The target was a DUF1902 domain-containing protein from Desulfobulbales.

Target sequence: MTELLIIKAKEGYYRFTDDGYLPCEMNKGSVFPLEQVDKAKRLCAALQQDGIADAALIKLTIIEEPYVER

Starting nanobody binder, numbered sequentially along the chain: AVQLQASGGGFVQPGGSLRLSCAASGFTSNGWRTGWFRQAPGKEREFVSSINWLGDSINYADSVKGRFTISRDNSKNTVYLQMNSLRAEDTATYYCAKRKLTEDGGYWAYWGQGTQVTVSS

Predicted complex (target, then binder):
């Protein structure tokens, strides 16, 4: 079981680069391990201040299971 | 309509200082990198400096490191270029630009009018 943080708003999930941010689908969004929660909180707050008022931290819980074909 | 307004140019003696301003209007967010470029007569436009949306990632051309400082004003949507220890080779028209991000990287999509900087005895 893997737990990660991602930032989401109405427009989609958010990817961060050295240059800035852009909305994207979940599979391209920037993810943060839980020990980086302070960094993720700061980025979420910065998005809200920059006009993405509904930006929120989302915890992703990933569970791996063997794939069994029928 | 989106606009970038560069200002603050002028005439200065070698060793002097100037501060350029790049004011942005009409943008829905500040989530893009802002950069300064310059072009001297007969030369290609060249990169000078850039700053990201948070102010925590800054780049300088080697020719200006230690002399120029880029900064941003959180309250005014304005990016500044403080130019110290100016030299004759800094004479150029200075342009500010904003980088638009795409999934494949980005490009300098928006450009302001230039402001002239002249360094002469």
């Amino acid at each position: 079981m893997t737990e990660l943080l991602i930032i989401k708003a109405k427009e989609g999930y958010y990817r961060f680069t050295d240059d800035g941010y852009l909305p994207c689908e979940m599979n391209k969004g920037s993810v943060f391990p839980l020990e980086q929660v302070d960094k993720a909180k700061r980025l979420c707050a910065a998005l809200q201040q920059d006009g993405i008022a509904d930006a929120a931290l989302i915890k992703l819980t990933i569970i791996e299971e063997p794939y069994v074909e029928r | 309509a989106v606009q970038l307004q560069a200002s603050g140019g002028g005439f200065v003696q070698p060793g002097g200082s100037l501060r350029l301003s790049c004011a942005a209007s009409g943008f829905t967010s500040n989530g893009w990198r802002t950069g300064w470029f310059r072009q001297a007569p007969g030369k290609e436009r060249e990169f000078v400096s850039s700053i990201n949306w948070l102010g925590d990632s800054i780049n300088y051309a080697d020719s200006v490191k230690g002399r120029f400082t880029i900064s941003r004003d959180n309250s005014k949507n304005t990016v500044y270029l403080q130019m110290n220890s100016l030299r004759a080779e800094d004479t150029a028209t200075y342009y500010c630009a904003k980088r638009k991000l795409t999934e494949d990287g980005g490009y300098w999509a928006y450009w302001g009018q230039g402001t002239q900087v002249t360094v002469s005895s």

All structures and binding outcomes were computational predictions, not measurements.

The first mutant carried G31S and L54S. In the starting binder, which served as the initial template, the backbone of G31 in CDR1 hydrogen-bonded to target Y21 and D50, while L54 in CDR2 grazed target L43 and A46. Predicted affinity was lower than the template's. The mutant could not be placed reliably on the target, so its contacts offered no explanation.

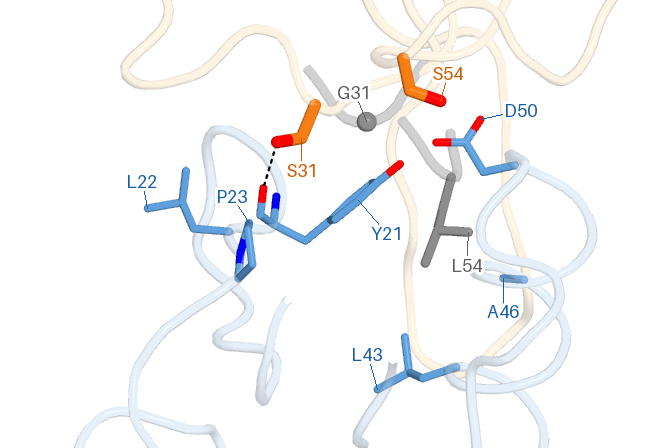
G31S and L54S near target Y21, L43, A46 and D50, with old side chains in gray, new ones in orange and target residues in blue. Each close-up shows one of several predicted models, with close polar atoms joined by dashes; some don't hold up in repeat predictions, and the text doesn't count them.

W53S was paired with E103Q. W53 in CDR2 had lain against target F16, G20, Y21, A46 and L47, and E103 in CDR3 had formed a salt bridge with target K28. This mutant was predicted to engage the target less strongly than the template. No dependable pose emerged, although losing either a large hydrophobic side chain or a charge could have contributed.

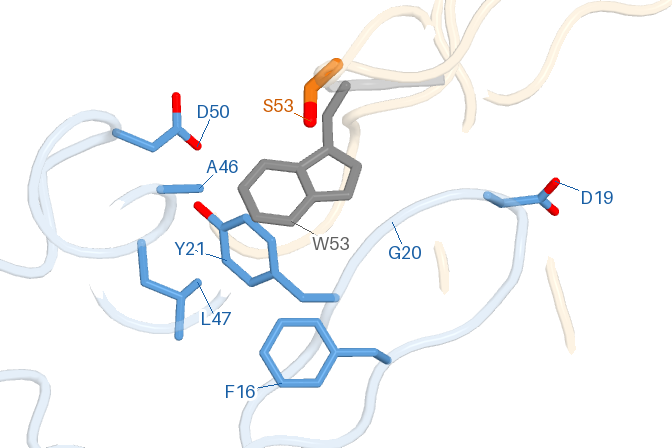
W53S, with the mutant laid onto the template's pose, near target F16, Y21, A46 and L47.

G106S altered a CDR3 glycine that had no stable target contact. Predicted binding improved, and the mutant became the template. S106 packed against target D19 and hydrogen-bonded to it, suggesting that a small hydroxyl side chain suited this acidic loop residue. Elsewhere, binder S29 gained a hydrogen bond to target D50, and binder G31 lost its backbone bond to target Y21.

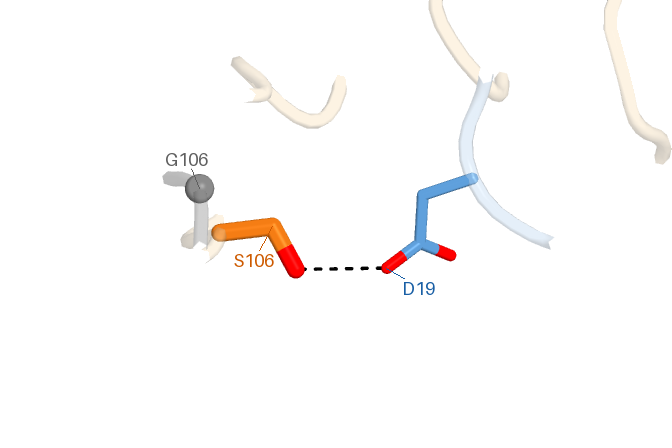
G106S beside target D19.

W53L and L101V were introduced together. W53 had covered target F16, G20, Y21, A46 and L47, and L101 in CDR3 had rested on target T17, G20, Y21 and L22. The mutant was predicted to outbind the template, and both mutations were carried forward. The pose shifted, leaving L53 against target A46 and V101 against target D19, G20 and L22. Binder T28 now reached target D50, and binder N30 paired backbones with target Y21. The smaller side chains may have allowed a better fit, but their effects were not separated.

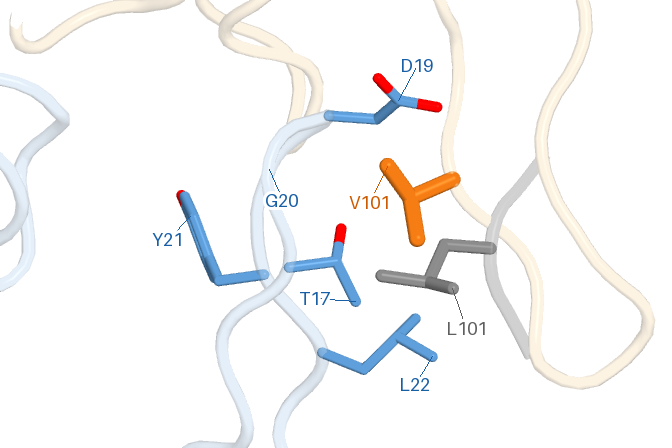
L101V with target T17, D19, G20, Y21 and L22.

W32L replaced a CDR1 tryptophan that, in this template, packed against target F16, G20, Y21, L43, A46 and L47, hydrogen-bonded to target D50 and paired backbones with target D19. Computed affinity fell below the template's. L32 only brushed target D19 and G20. Leucine was probably too small to fill this largely hydrophobic patch, and it lacked the indole's hydrogen-bond donor.

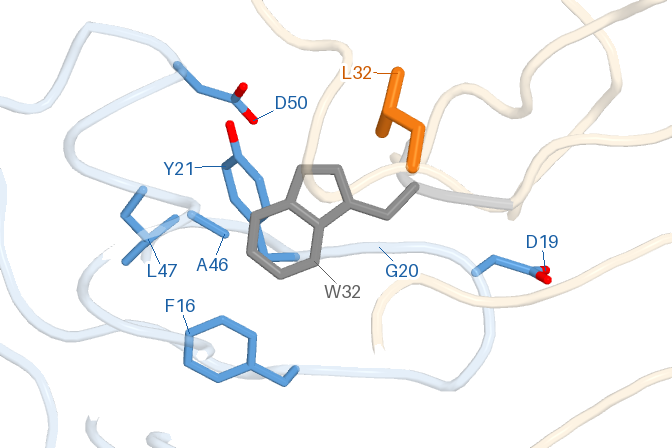
W32L among target F16, D19, G20, Y21, A46, L47 and D50.

N30L changed a CDR1 residue that packed against target Y21 and bonded to its backbone through both side chain and main chain. The modelled mutant engaged the target less strongly than the template. L30 made no lasting contact, and binder T28 lost its hold on target D50. The asparagine amide had likely helped to position CDR1.

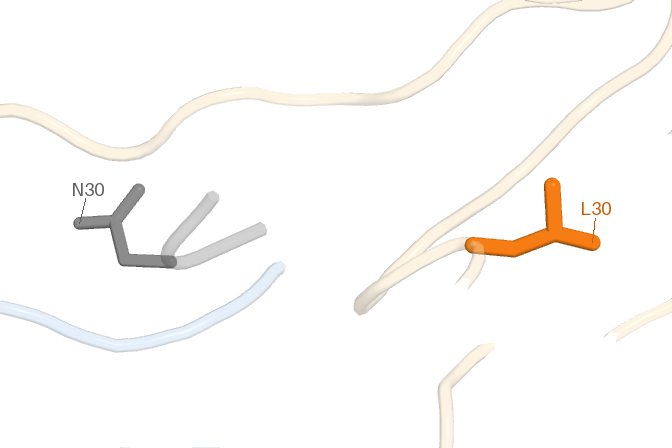
N30L, with the template laid onto the mutant's pose and no target residue near enough to draw.

L54Q was combined with R99N. L54 had packed along target helix residues K39, R42 and L43, with a backbone hydrogen bond to R42, and R99 in CDR3 had formed a salt bridge with target D19. Predicted binding weakened sharply relative to the template. Q54 merely grazed target L43, while N99 hydrogen-bonded to the backbone of target D19. Lost helix packing and lost charge pairing were both plausible causes.

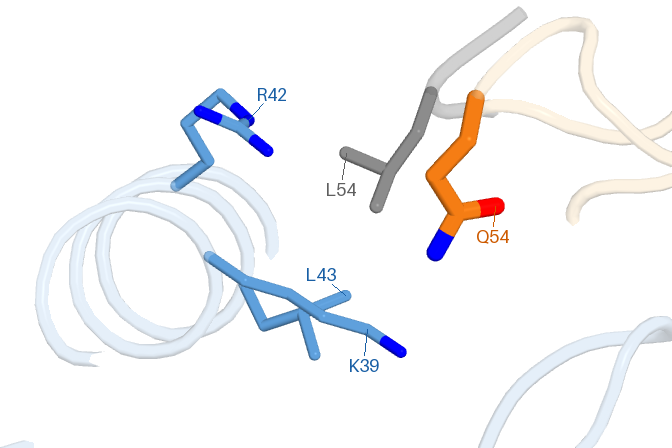
L54Q beside target K39, R42 and L43.

N30I and S57K replaced the asparagine bonded to target Y21 and a CDR2 serine hydrogen-bonded to target D18. The mutant was predicted to underperform the template. I30 had no stable contact, and K57 lay against target D18 without forming a salt bridge. Binder T28 again lost contact with target D50, as with N30L, although a cost from S57K could not be excluded.

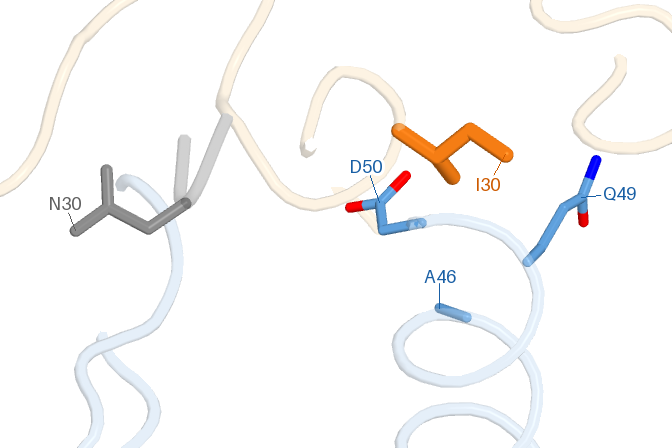
N30I, with the template laid onto the mutant's pose, near target A46, Q49 and D50.

R99K and E103D each preserved a charge in CDR3. R99 had packed against and formed a salt bridge with target D19, whereas E103 now only skimmed target L22. Predicted affinity was higher, and this mutant became the template. K99 kept the arginine's contacts, D103 formed a salt bridge with target R15, and binder R33 gained a backbone bond to target D19. The new charge pair may have helped, but neither mutation was tested alone.

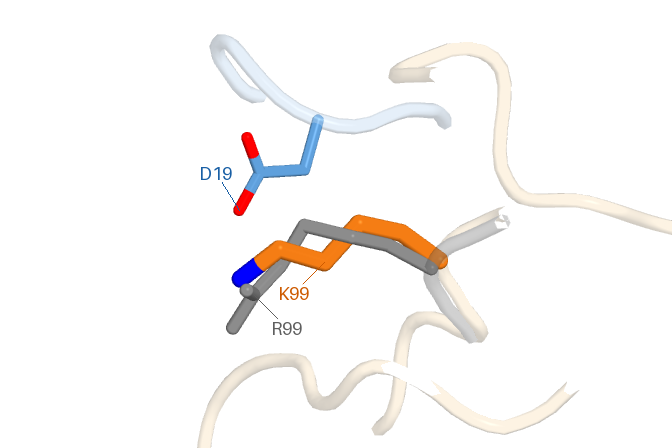
R99K beside target D19.

S106A removed the hydroxyl from the serine that hydrogen-bonded to target D19. The mutant was expected to engage the target less strongly than the template. A106 still packed against that aspartate, and only the hydrogen bond disappeared, which suggested that the hydroxyl itself mattered.

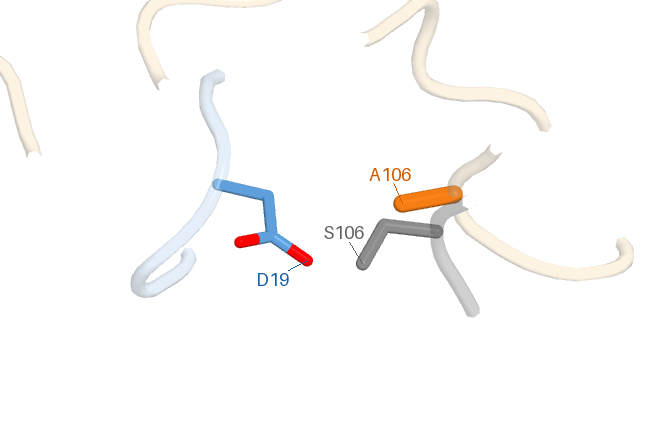
S106A beside target D19.

K99Y replaced the lysine that formed a salt bridge with target D19. Computed binding was far weaker than the template's. Y99 retained packing but not the charge pair, and binder R33, N52 and S57 lost their polar interactions with target D18. As the earlier mutant containing R99N had suggested, this position seemed to need a positive charge.

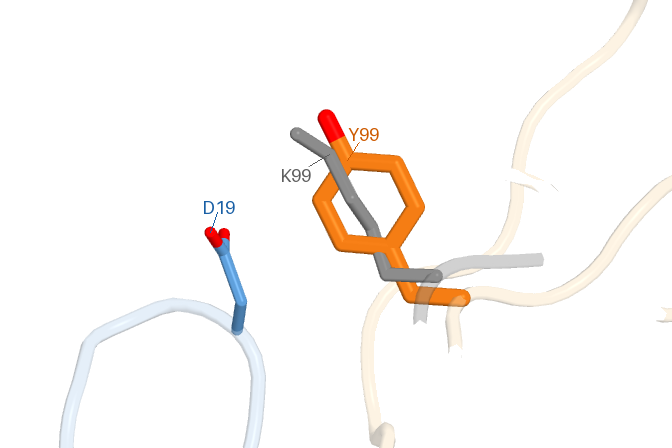
K99Y beside target D19.

S57R was paired with D103E. S57 had hydrogen-bonded to target D18, and D103 had formed a salt bridge with target R15. The mutant roughly matched the template in predicted binding and was not adopted. R57 packed against target D18 and formed a salt bridge with it, while E103 kept the bridge to target R15. The contacts did not explain why the added charge pair brought no net gain.

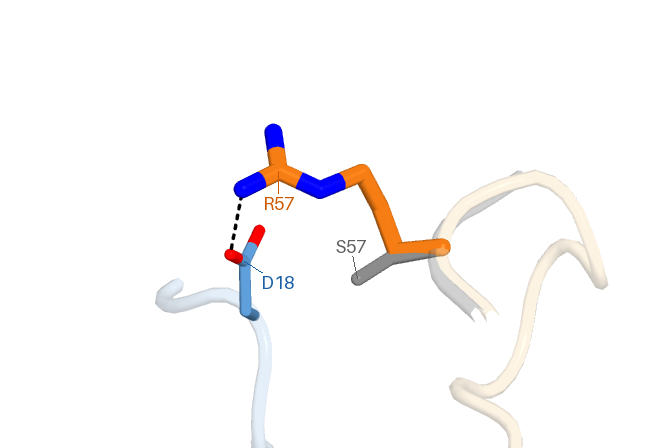
S57R beside target D18.

F27Y and R33N both lay in CDR1. F27 had no stable contact, whereas R33 formed salt bridges with target D18 and D19 and paired backbones with the latter. Predicted affinity was far below the template's. Y27 lightly touched target D50 and G51, and N33 packed against and hydrogen-bonded to target D19. Losing a positive charge beside the aspartates was the likelier cause, though it was not isolated.

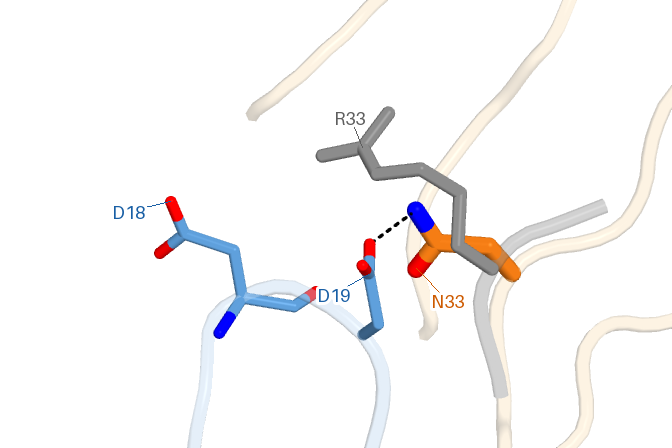
R33N beside target D18 and D19.

V101P and T102S altered adjacent CDR3 residues. V101 had packed against target D19, G20 and L22, and T102 had brushed target L22. The modelled mutant engaged the target far less strongly than the template. P101 no longer packed against target D19, S102 grazed target R15 and L22, and binder N30 lost its contacts with target Y21. Proline may have constrained CDR3 and disturbed the seating of CDR1, but T102S could also have contributed.

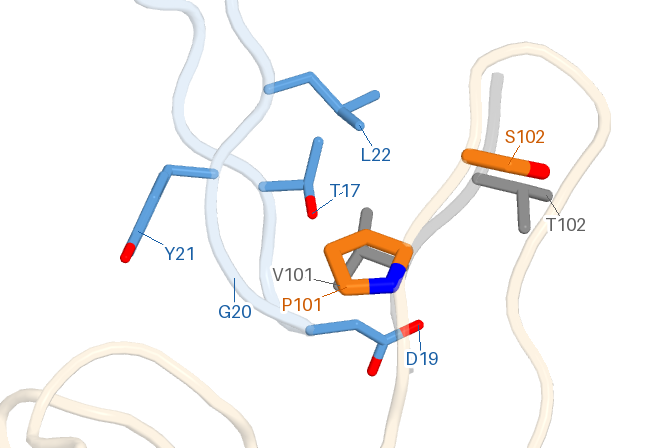
V101P and T102S with target T17, D19, G20, Y21 and L22.

F27I was combined with S29R in CDR1. F27 had made no lasting contact, and S29 had skimmed target Y21 and D50. Predicted binding weakened relative to the template. I27 packed against target D50, R29 made only glancing contacts, and binder N30 lost its packing on target Y21 while gaining a backbone hydrogen bond to it. These mixed changes gave no clear cause.

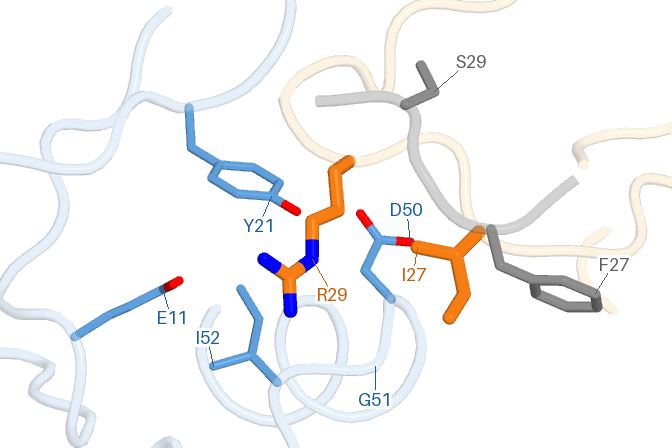
F27I and S29R near target E11, Y21, D50, G51 and I52.

N52H changed a CDR2 asparagine that hydrogen-bonded to target D18. The mutant was predicted to underperform the template. H52 only brushed target T17 and D18, and binder L53 and L54 lost packing against target A46 and K39, respectively. The bulkier ring may have displaced CDR2 from the helix.

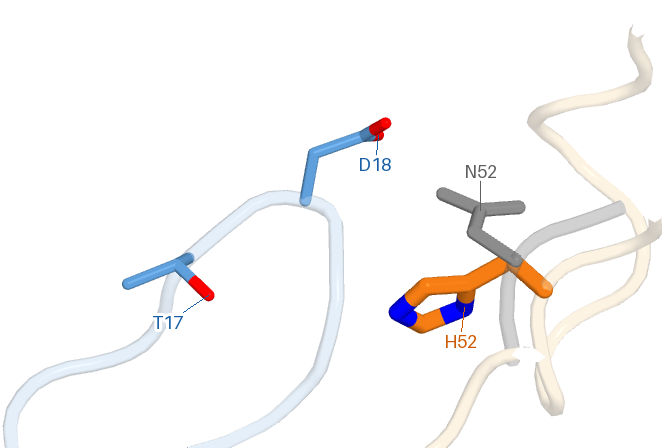
N52H beside target T17 and D18.

L54Y was paired with D103G. L54 had packed against target K39, R42 and L43, and D103 had formed a salt bridge with target R15. Computed affinity was lower than the template's. Y54 packed only against target R42 and hydrogen-bonded to its backbone, while G103 grazed target R15 and L22. Binder R33 and N52 also lost polar interactions with target D18. Poorer helix packing, the missing acid or both may have been responsible.

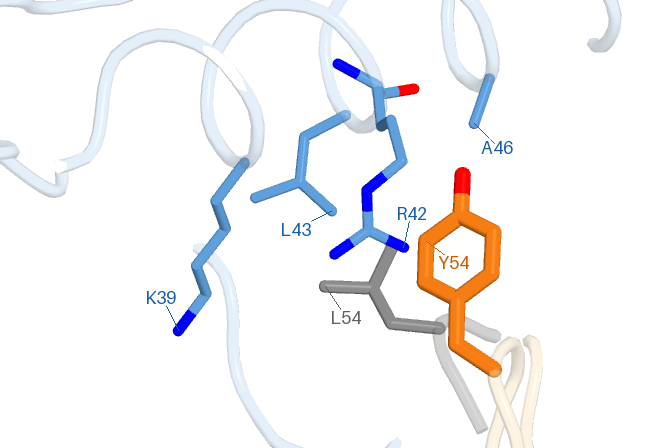
L54Y with target K39, R42, L43 and A46.

The best design overall carried W53L, R99K, L101V, E103D and G106S. It was predicted to bind far better than the starting binder, with moderate confidence in its modelled interface.

Final sequence: AVQLQASGGGFVQPGGSLRLSCAASGFTSNGWRTGWFRQAPGKEREFVSSINLLGDSINYADSVKGRFTISRDNSKNTVYLQMNSLRAEDTATYYCAKKKVTDDGSYWAYWGQGTQVTVSS

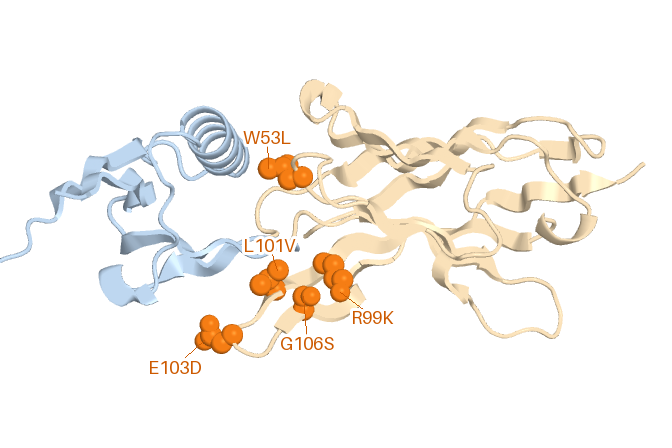
The final complex, with the target in pale blue, the binder in pale orange and side chains that differ from the start as orange spheres.

The predictions favored a binder that surrounded the target's acidic loop residues D18 and D19 with positive charges and compact hydrogen-bond donors. Binder R33 and K99 supplied the charges, and N52, S57 and S106 the donors, although arginine appeared tolerable at position 57. An acid at binder position 103, either aspartate or glutamate, could pair with target R15.

Beside this polar region, the predictions favored the large aromatic W32 on the patch formed by target F16, Y21, L43, A46 and L47, and the amide of binder N30 against the backbone of target Y21. The best design also placed aliphatic L53 and L54 against the target helix and V101 against the target loop. Substitutions to avoid were leucine at binder position 32, aliphatic residues at 30, histidine at 52, loss of the hydroxyl at 106 and loss of charge at 99. Neutralizing position 33, placing glutamine or tyrosine at 54 and introducing proline at 101 also looked unfavorable, though only on the evidence of paired mutations.